Designing a minibinder against a DUF3617 family protein

A surface made mostly of β-strands poses a chemical problem: a binder must cover its exposed hydrophobic side chains while accommodating the charged ones scattered among them. The target here was a DUF3617 family protein from the Telluria group, and the binder a helical miniprotein of 64 residues.

Target sequence: MKKNCKAKAFVVLAMFFANGLGHTQVSGKIGGTWEGFVGQKILRMDVVTLKPEDGYVAAEFAVAEPGCSGGIAGIGKVKGNSMVLTQYMANKDERSCMVTMQFDEKGETVKVSESSCSDFHGASCNFSGEMRRVRPN

Starting binder: MEEAREIAEEMFPSNAKTLIRAAIEAQKEYGISKEDVVKMIARFQKMDKKEAEELYDKMKAEMR

In silico complex, binder last:
């Protein structure tokens, strides 16, 4: 009649290992320099690991094309193969711009989209596109 | 690819201070320790931990 004791001990061990494993998937793989080209648009991102066990990286991301450019630098929160990059600021109300990045499983390519980022680039361009990692770090 | 990379580097120069400031400002909200940031700096700037800690302290003092 000791089934509950064994189940509790087993669950604690599994939860401990699962937590550690889940936080380090893509966040530990994406450090480096990323570049992409969509038509005349050039995309560039630099990523540095910060606290990969909790999914945090620091990143600087920019786009440019003739007559238009933009950029955002801040903290990326990684969950699985996805990252949301926001400009970290003391005033949280100014963090409405969200750049969403979907990495492939290998951490070699990324697809980029945005929400509420019109203040971070010119009117005729945007953050959308695709990048490949050109230098790991 | 190389020509495009050279253009990207000229248009988007890396700014280590920008990334380090972002990490320092996020410490309280995200539970990021001084050691986490110092390790990031040491890796990113390819310096030893003592040098990275000195840079952290200088930058944090400048940020108030």
């Amino acid at each position: 009649m000791k089934k509950n004791c064994k189940a509790k001990a087993f669950v604690v061990l599994a939860m401990f290992f699962a937590n550690g494993l889940g936080h380090t998937q893509v966040s530990g793989k994406i450090g480096g320099t990323w570049e992409g080209f969509v038509g005349q648009k050039i995309l560039r991102m630099d990523v540095v690991t910060l606290k990969p066990e909790d999914g945090y990286v620091a990143a600087e991301f920019a786009v440019a094309e003739p007559g238009c450019s933009g950029g955002i630098a801040g903290i990326g929160k990684v969950k699985g193969n996805s990252m949301v990059l926001t400009q970290y600021m003391a005033n949280k109300d100014e963090r409405s711009c969200m750049v969403t990045m979907q990495f492939d499983e290998k951490g070699e390519t990324v697809k980029v989209s945005e929400s509420s980022c019109s203040d971070f680039h010119g009117a005729s361009c945007n953050f959308s596109g695709e990048m490949r990692r050109v230098r790991p770090n | 690819m190389e020509e495009a990379r050279e253009i990207a580097e000229e248009m988007f120069p890396s700014n280590a201070k920008t990334l380090i400031r972002a990490a320092i400002e996020a410490q309280k909200e995200y539970g990021i320790s001084k050691e986490d940031v110092v390790k990031m700096i040491a890796r990113f700037q390819k310096m030893d931990k003592k040098e990275a800690e000195e840079l952290y302290d200088k930058m944090k003092a400048e940020m108030r």

All structures and binding outcomes were computed, and none was tested by experiment. Each mutant was made from, and compared with, the best binder so far, called the parent. Mutations were always in the binder, and residues belonging to the target are identified as such.

L19Y/M40Q/R43F was a large loss for predicted binding. In the parent, L19 on helix 1 lay against target A58, A59 and E60. On helix 2, M40 covered target V48, L50 and A58, and R43 hydrogen-bonded to target T49. The mutant could not be placed reliably. Extra bulk at 19 or polarity at 40 may have disturbed this largely nonpolar patch.

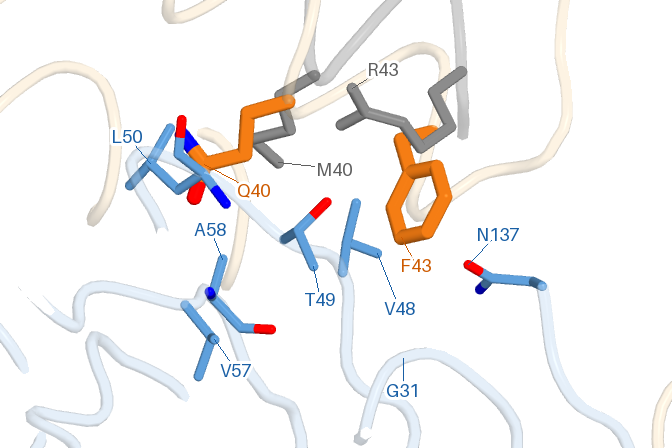
M40Q and R43F laid onto the parent's pose near target V48, T49 and L50, with old side chains gray, new ones orange and target residues blue. These views use one predicted model apiece and draw its polar contacts as dashes; a bond that most other predictions lack is treated as absent in the text.

Within the binder, the A4I/R5E/F12L change did not appreciably alter predicted affinity. All three helix 1 positions lost their contacts: A4 with target F37, R5 with target E35, and F12 with target I42, R44 and A62 to A64. The contacts did not explain why this cost so little. The starting binder remained the parent.

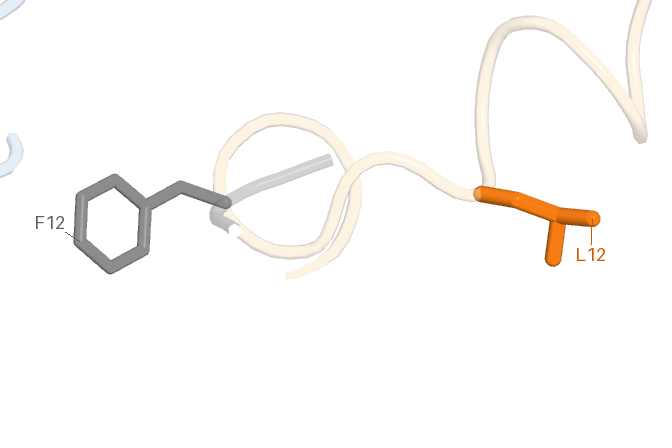
F12L, with the old binder laid onto the new pose and no target residue near enough to draw.

The short version for A8I/M11I/Y30D/D36N: likely better binding. The pose shifted. Where A8 had only grazed the surface, I8 covered target I42, R44 and A62 to A64, plausibly because its larger side chain could reach them. I11 moved from target A64 to A62 and G70. D30 gave up the tyrosine's contacts with target I75, Y88 and R95 but hydrogen-bonded to target Y56 and, through backbone, K51. N36 removed a negative charge near target E53 and bonded to the backbone of target L50. All four were carried forward, with the credit undivided.

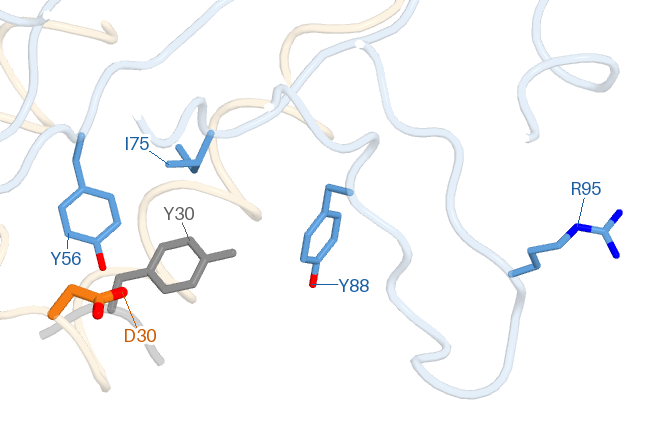
Y30D among target Y56, I75, Y88 and R95.

On the matter of I7Y/I8L/L19P/M63F, predicted binding suffered badly. L8 kept the isoleucine's partners, but Y7 lost target A64 and only brushed target S69. P19 lost target A58 and G74, while position 63 on helix 3 stayed marginal. Proline lacks the backbone NH needed within a helix, so distortion of helix 1 was a plausible cause.

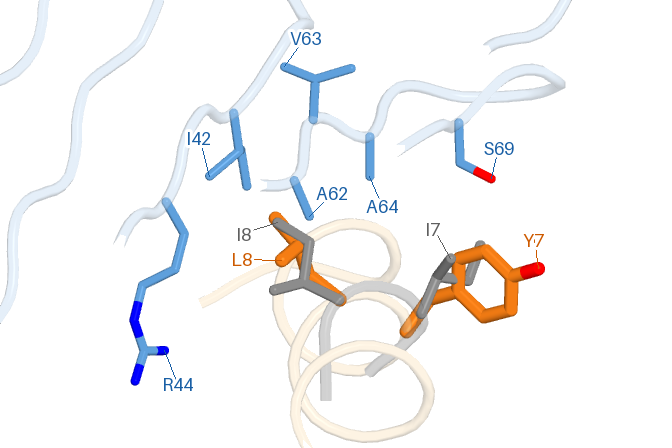
I8L and I7Y near target I42, R44, A64 and S69.

For A4Y/R5E/V37I, the predicted direction of binding was downward. Y4 kept target I42 and A64 and added E65 and P66, but neighboring binder I7 lost its contact. E5 traded a salt bridge with target E35 for one with target R44, leaving like charges close together. I37 on helix 2 made no lasting contact. The tyrosine's wider reach did not yield a better design.

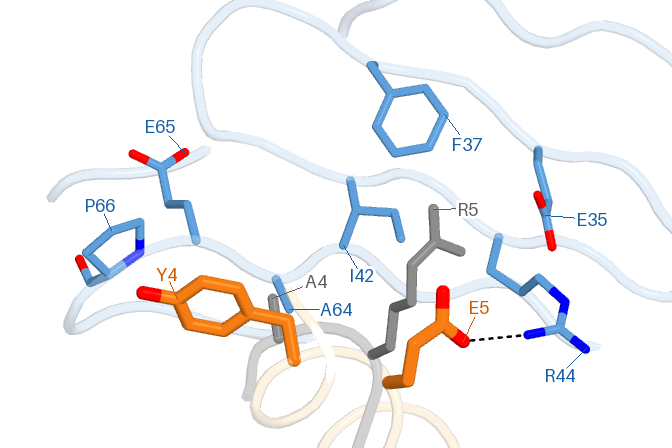
A4Y and R5E near target E35, I42, R44 and P66.

R5E/A16L/R43F was a gain for predicted binding. E5 again lost the salt bridge to target E35, though it still touched target I42, and L16 just reached target E60. F43 replaced a hydrogen bond to target N137 with ring contact and stayed on target V48, a suitable nonpolar partner. Elsewhere, binder E25 and E29 gained salt bridges with target R95 and K92, respectively. All three mutations entered the parent, although R5E and R43F had each appeared in a losing mutant.

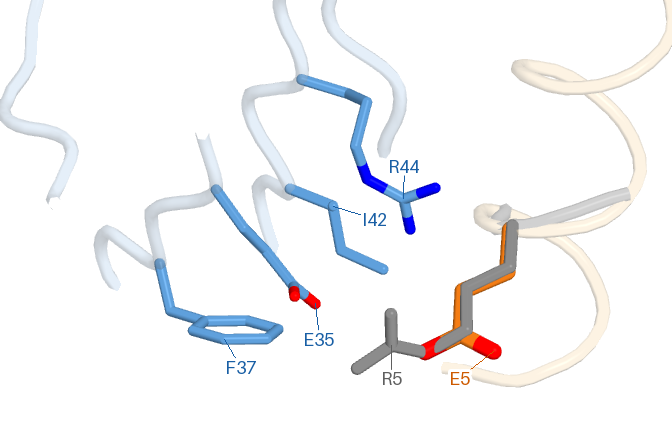
R5E beside target E35, F37, I42 and R44.

The M1I/I8Q/E9Y/D30W change sharply decreased the binder's predicted affinity. I1 lost target F37 and I42, Q8 lost the whole patch that I8 had covered, and Y9 found no partner. W30 kept the aspartate's interactions and added target I75 and K77. The damage therefore seemed to lie early in helix 1, where polar glutamine was a poor match for target I42 and V63.

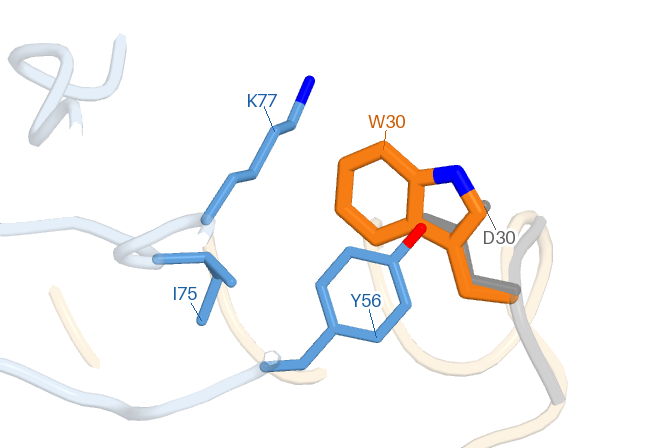
D30W beside target Y56, I75 and K77.

The short version for L19A/E25P/N36E: likely much worse binding. No dependable pose emerged. L19 had spanned target A58 to E60, A73 and G74; E25 had engaged target Y88 and R95; and N36 had bonded to the backbone of target L50. Proline could have disrupted helix 1, and glutamate restored negative charge at 36, but the effects could not be separated.

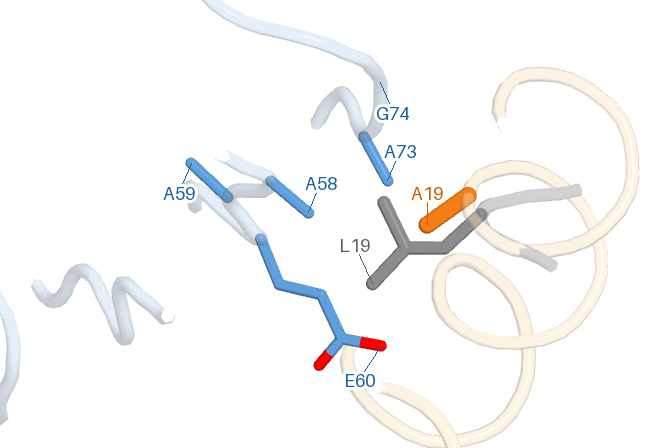
L19A near target A58, E60, A73 and G74.

On the matter of L16Y/A23H/E25N, predicted binding suffered severely. The mutant's placement was uncertain. L16 had sat lightly against target E60, and A23 against target L50 and I75. Light contact need not mean spare room, so the two rings may have crowded the interface. Asparagine also could not keep the salt bridge from E25 to target R95.

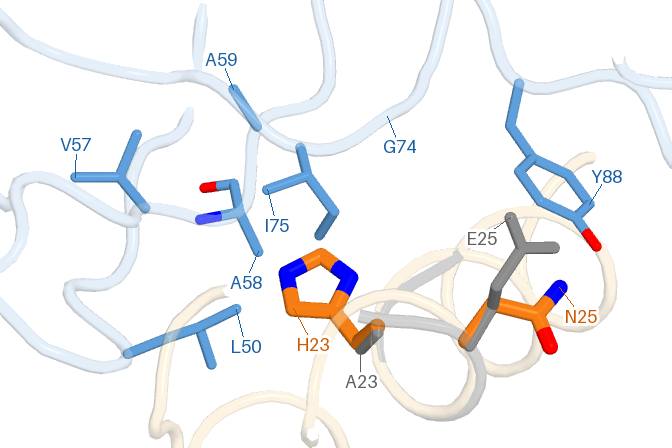
A23H and E25N laid onto the parent's pose near target L50, I75 and Y88.

For A4N/N15P/A23I, modelled binding went steeply downward. With no trustworthy pose, only the old contacts offered clues. A4 had touched target I42 and A64, poor partners for a polar amide, and N15 had rested on target A73. Proline at 15 threatened the helix, and isoleucine again enlarged position 23.

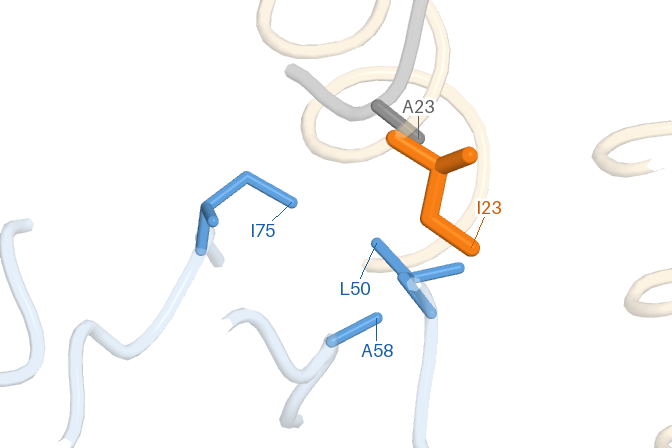
A23I laid onto the parent's pose near target L50, A58 and I75.

I11F/A22L/G31Y/I32Y was a heavy loss for predicted binding. Every mutation added bulk, and the binder found no convincing placement. I11 had lain on target A62 and G70, and A22 on target G74, I75 and Y88. In the loop, G31 had skimmed target K51, while I32 met target L50, K51 and Y56. Target glycines let a helix approach closely, so crowding was a reasonable inference.

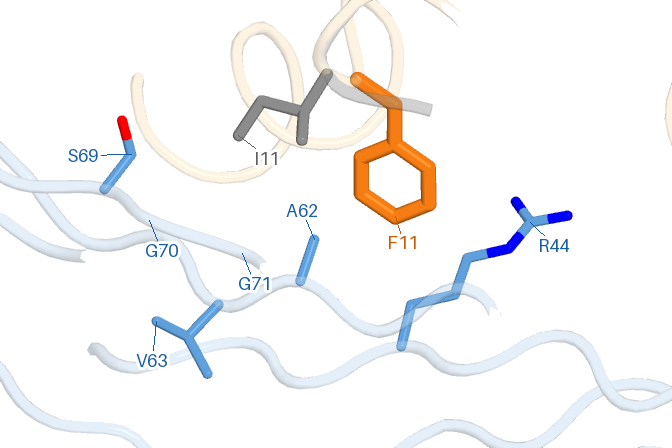
I11F near target A62, S69 and G70.

The R21K/I32K/F43K change greatly decreased computed affinity. K21 lost target Y88, and K32 lost target L50, K51 and Y56. K43 kept target V48 and hydrogen-bonded to target T33, but binder M1 and A4 lost target I42. Lysine at 32 probably suited neither the nonpolar leucine nor the positive lysine facing it.

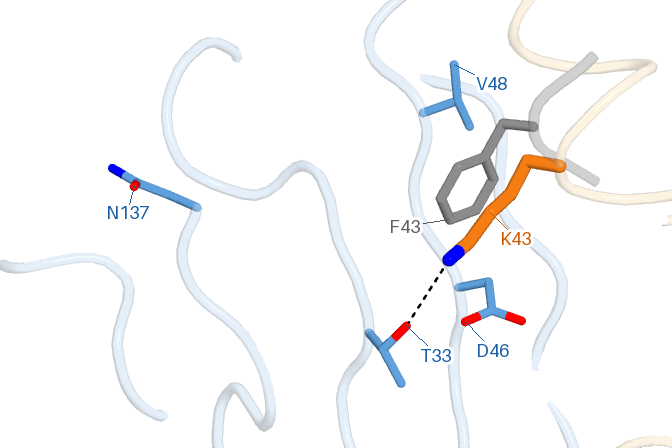
F43K among target T33, D46, V48 and N137.

The short version for E9D/L19A/Q45G: likely better binding. Where E9 had lacked a partner, D9 formed a salt bridge with target R44. A19 only grazed target E60 and A73, and position 45 on helix 2 still made no steady contact. Binder T18, F43 and F44 gained target A73, G32 and V47, respectively, though E25 lost its bonds to target Y88 and R95. The smaller residue at 19 may have let its neighbors settle closer. All three were carried forward, so L19A alone could not have doomed the earlier mutant containing it.

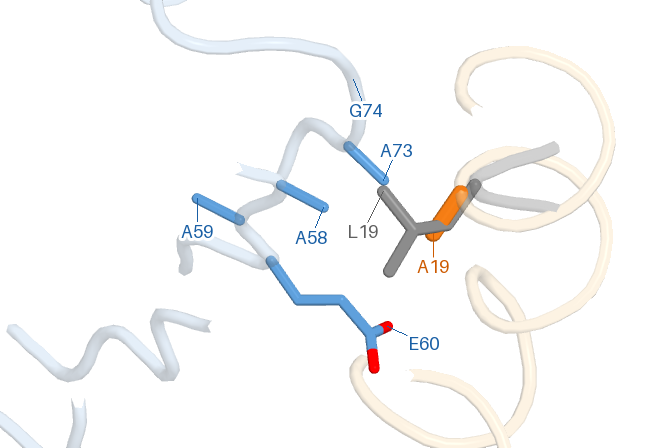
L19A beside target A58, A59, E60, A73 and G74.

On the matter of F12I/E25Y/A26L/F44R, predicted binding suffered greatly. No reliable complex was obtained. F12 had covered target R44 to D46 and E60 to A62, and F44 had covered target D46 to V48 and A58 to E60. Each ring bridged adjacent strands, which the replacements probably did less well. The mutant also removed the salt bridge from E25 to target K92 and enlarged A26 against target I75.

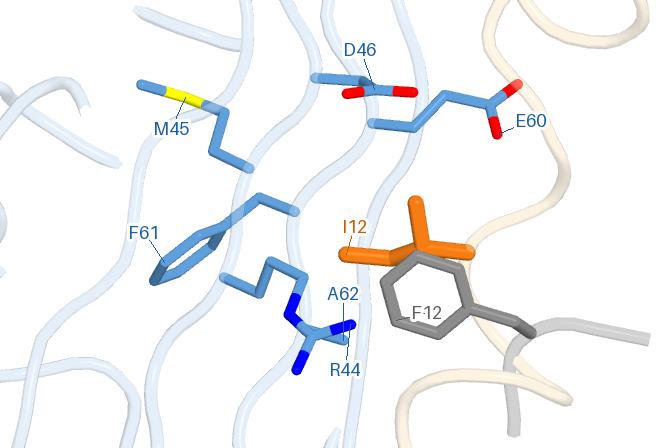
F12I among target R44, D46, E60 and A62.

For N15R/T18L/D30V, the expected direction of binding was downward. R15 kept target A73 and added a hydrogen bond to the backbone of target G71, while L18 kept target Y88 but lost A73. V30 still touched target Y56 without the former hydrogen bonds, and binder D9 lost its salt bridge. These losses apparently outweighed the new bond.

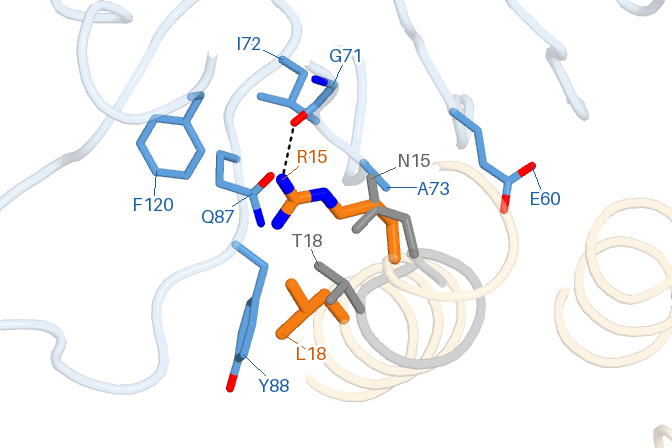
N15R and T18L near target G71, A73 and Y88.

A4S/A23N/F44L was a major loss for predicted binding. The pose was again unresolved. Serine and asparagine put polar groups where alanines had faced target I42 and A64, and target L50 and I75. Leucine kept position 44 hydrophobic but may have been too small to span target V48 and A58 as the ring had.

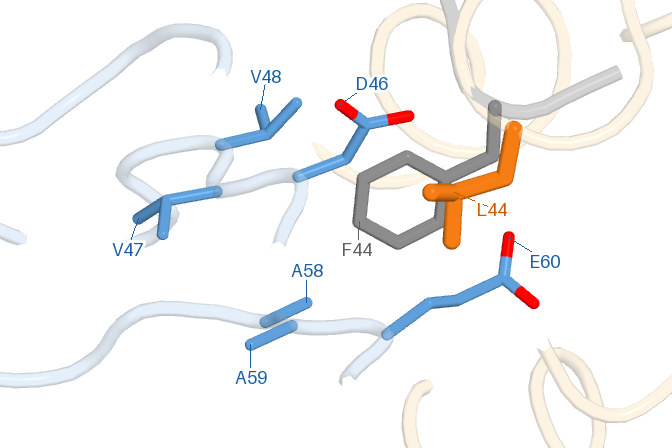
F44L laid onto the parent's pose near target D46, V48, A58 and E60.

The A23L/D30E/I32L/F44Y change strongly decreased predicted affinity. Three mutations looked conservative, yet no credible pose resulted. Lengthening D30 and reshaping I32 may have disturbed their fit against target Y56, and Y44 added a hydroxyl to a closely fitted ring. Position 23 had now been enlarged four ways, always in much poorer mutants, though never alone.

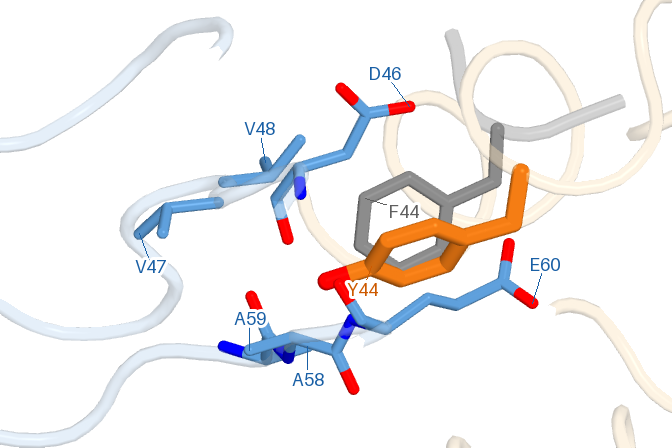
F44Y laid onto the parent's pose near target D46, V48, A58 and E60.

The short version for A4Y/D30L/A61K: likely worse binding. Y4 lost target I42 and A64, and binder E5, I7 and I8 also lost contacts there, suggesting that the ring displaced the start of helix 1. L30 kept the backbone bond to target K51 but could not hydrogen-bond to target Y56. Position 61 on helix 3 remained out of contact.

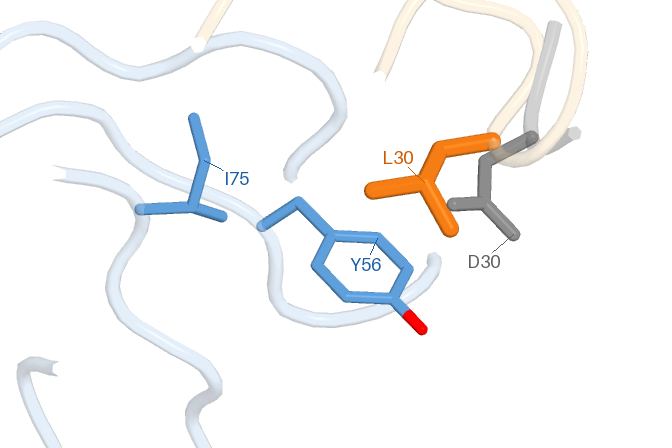
D30L beside target Y56 and I75.

The best design overall was the parent carrying R5E/A8I/E9D/M11I/A16L/L19A/Y30D/D36N/R43F/Q45G. Its interface was modelled with confidence, and its predicted binding was far better than at the start.

Final binder: MEEAEEIIDEIFPSNLKTAIRAAIEAQKEDGISKENVVKMIAFFGKMDKKEAEELYDKMKAEMR

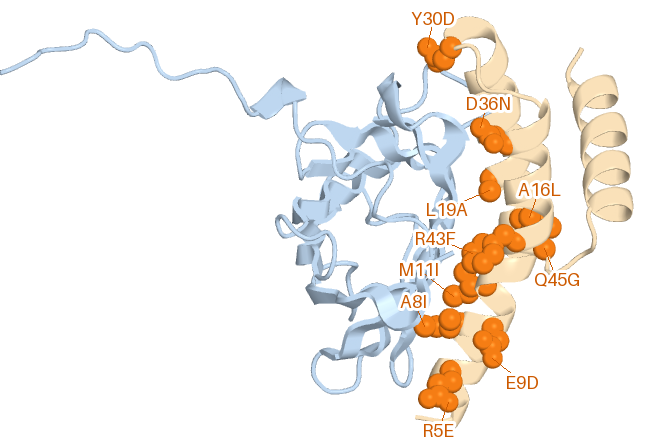
The final complex, with the target pale blue, the binder pale orange and side chains that differ from the start shown as orange spheres.

Because mutations always came in groups, preferences at single positions remained inferences. The predictions favored a hydrophobic core across the target's strands: binder I8 over target I42, V63 and A64, I11 over target A62 and G70, and I32 and M40 over target L50 and V48, respectively. Phenylalanines at binder 12 and 44 bridged the strands, with another at 43 beside target V48. Alanine was favored at binder 4, 19, 22, 23 and 26, where helix 1 probably needed to lie close.

Around this core, the predictions favored polar side chains with specific partners: binder D9 with target R44, E25 with target K92, D30 with target Y56, and N36 with the backbone of target L50. They disfavored mutants with proline in helix 1, extra bulk at those alanines, polar or charged residues at binder 8, 32 or 40, or any tested replacement for binder F44.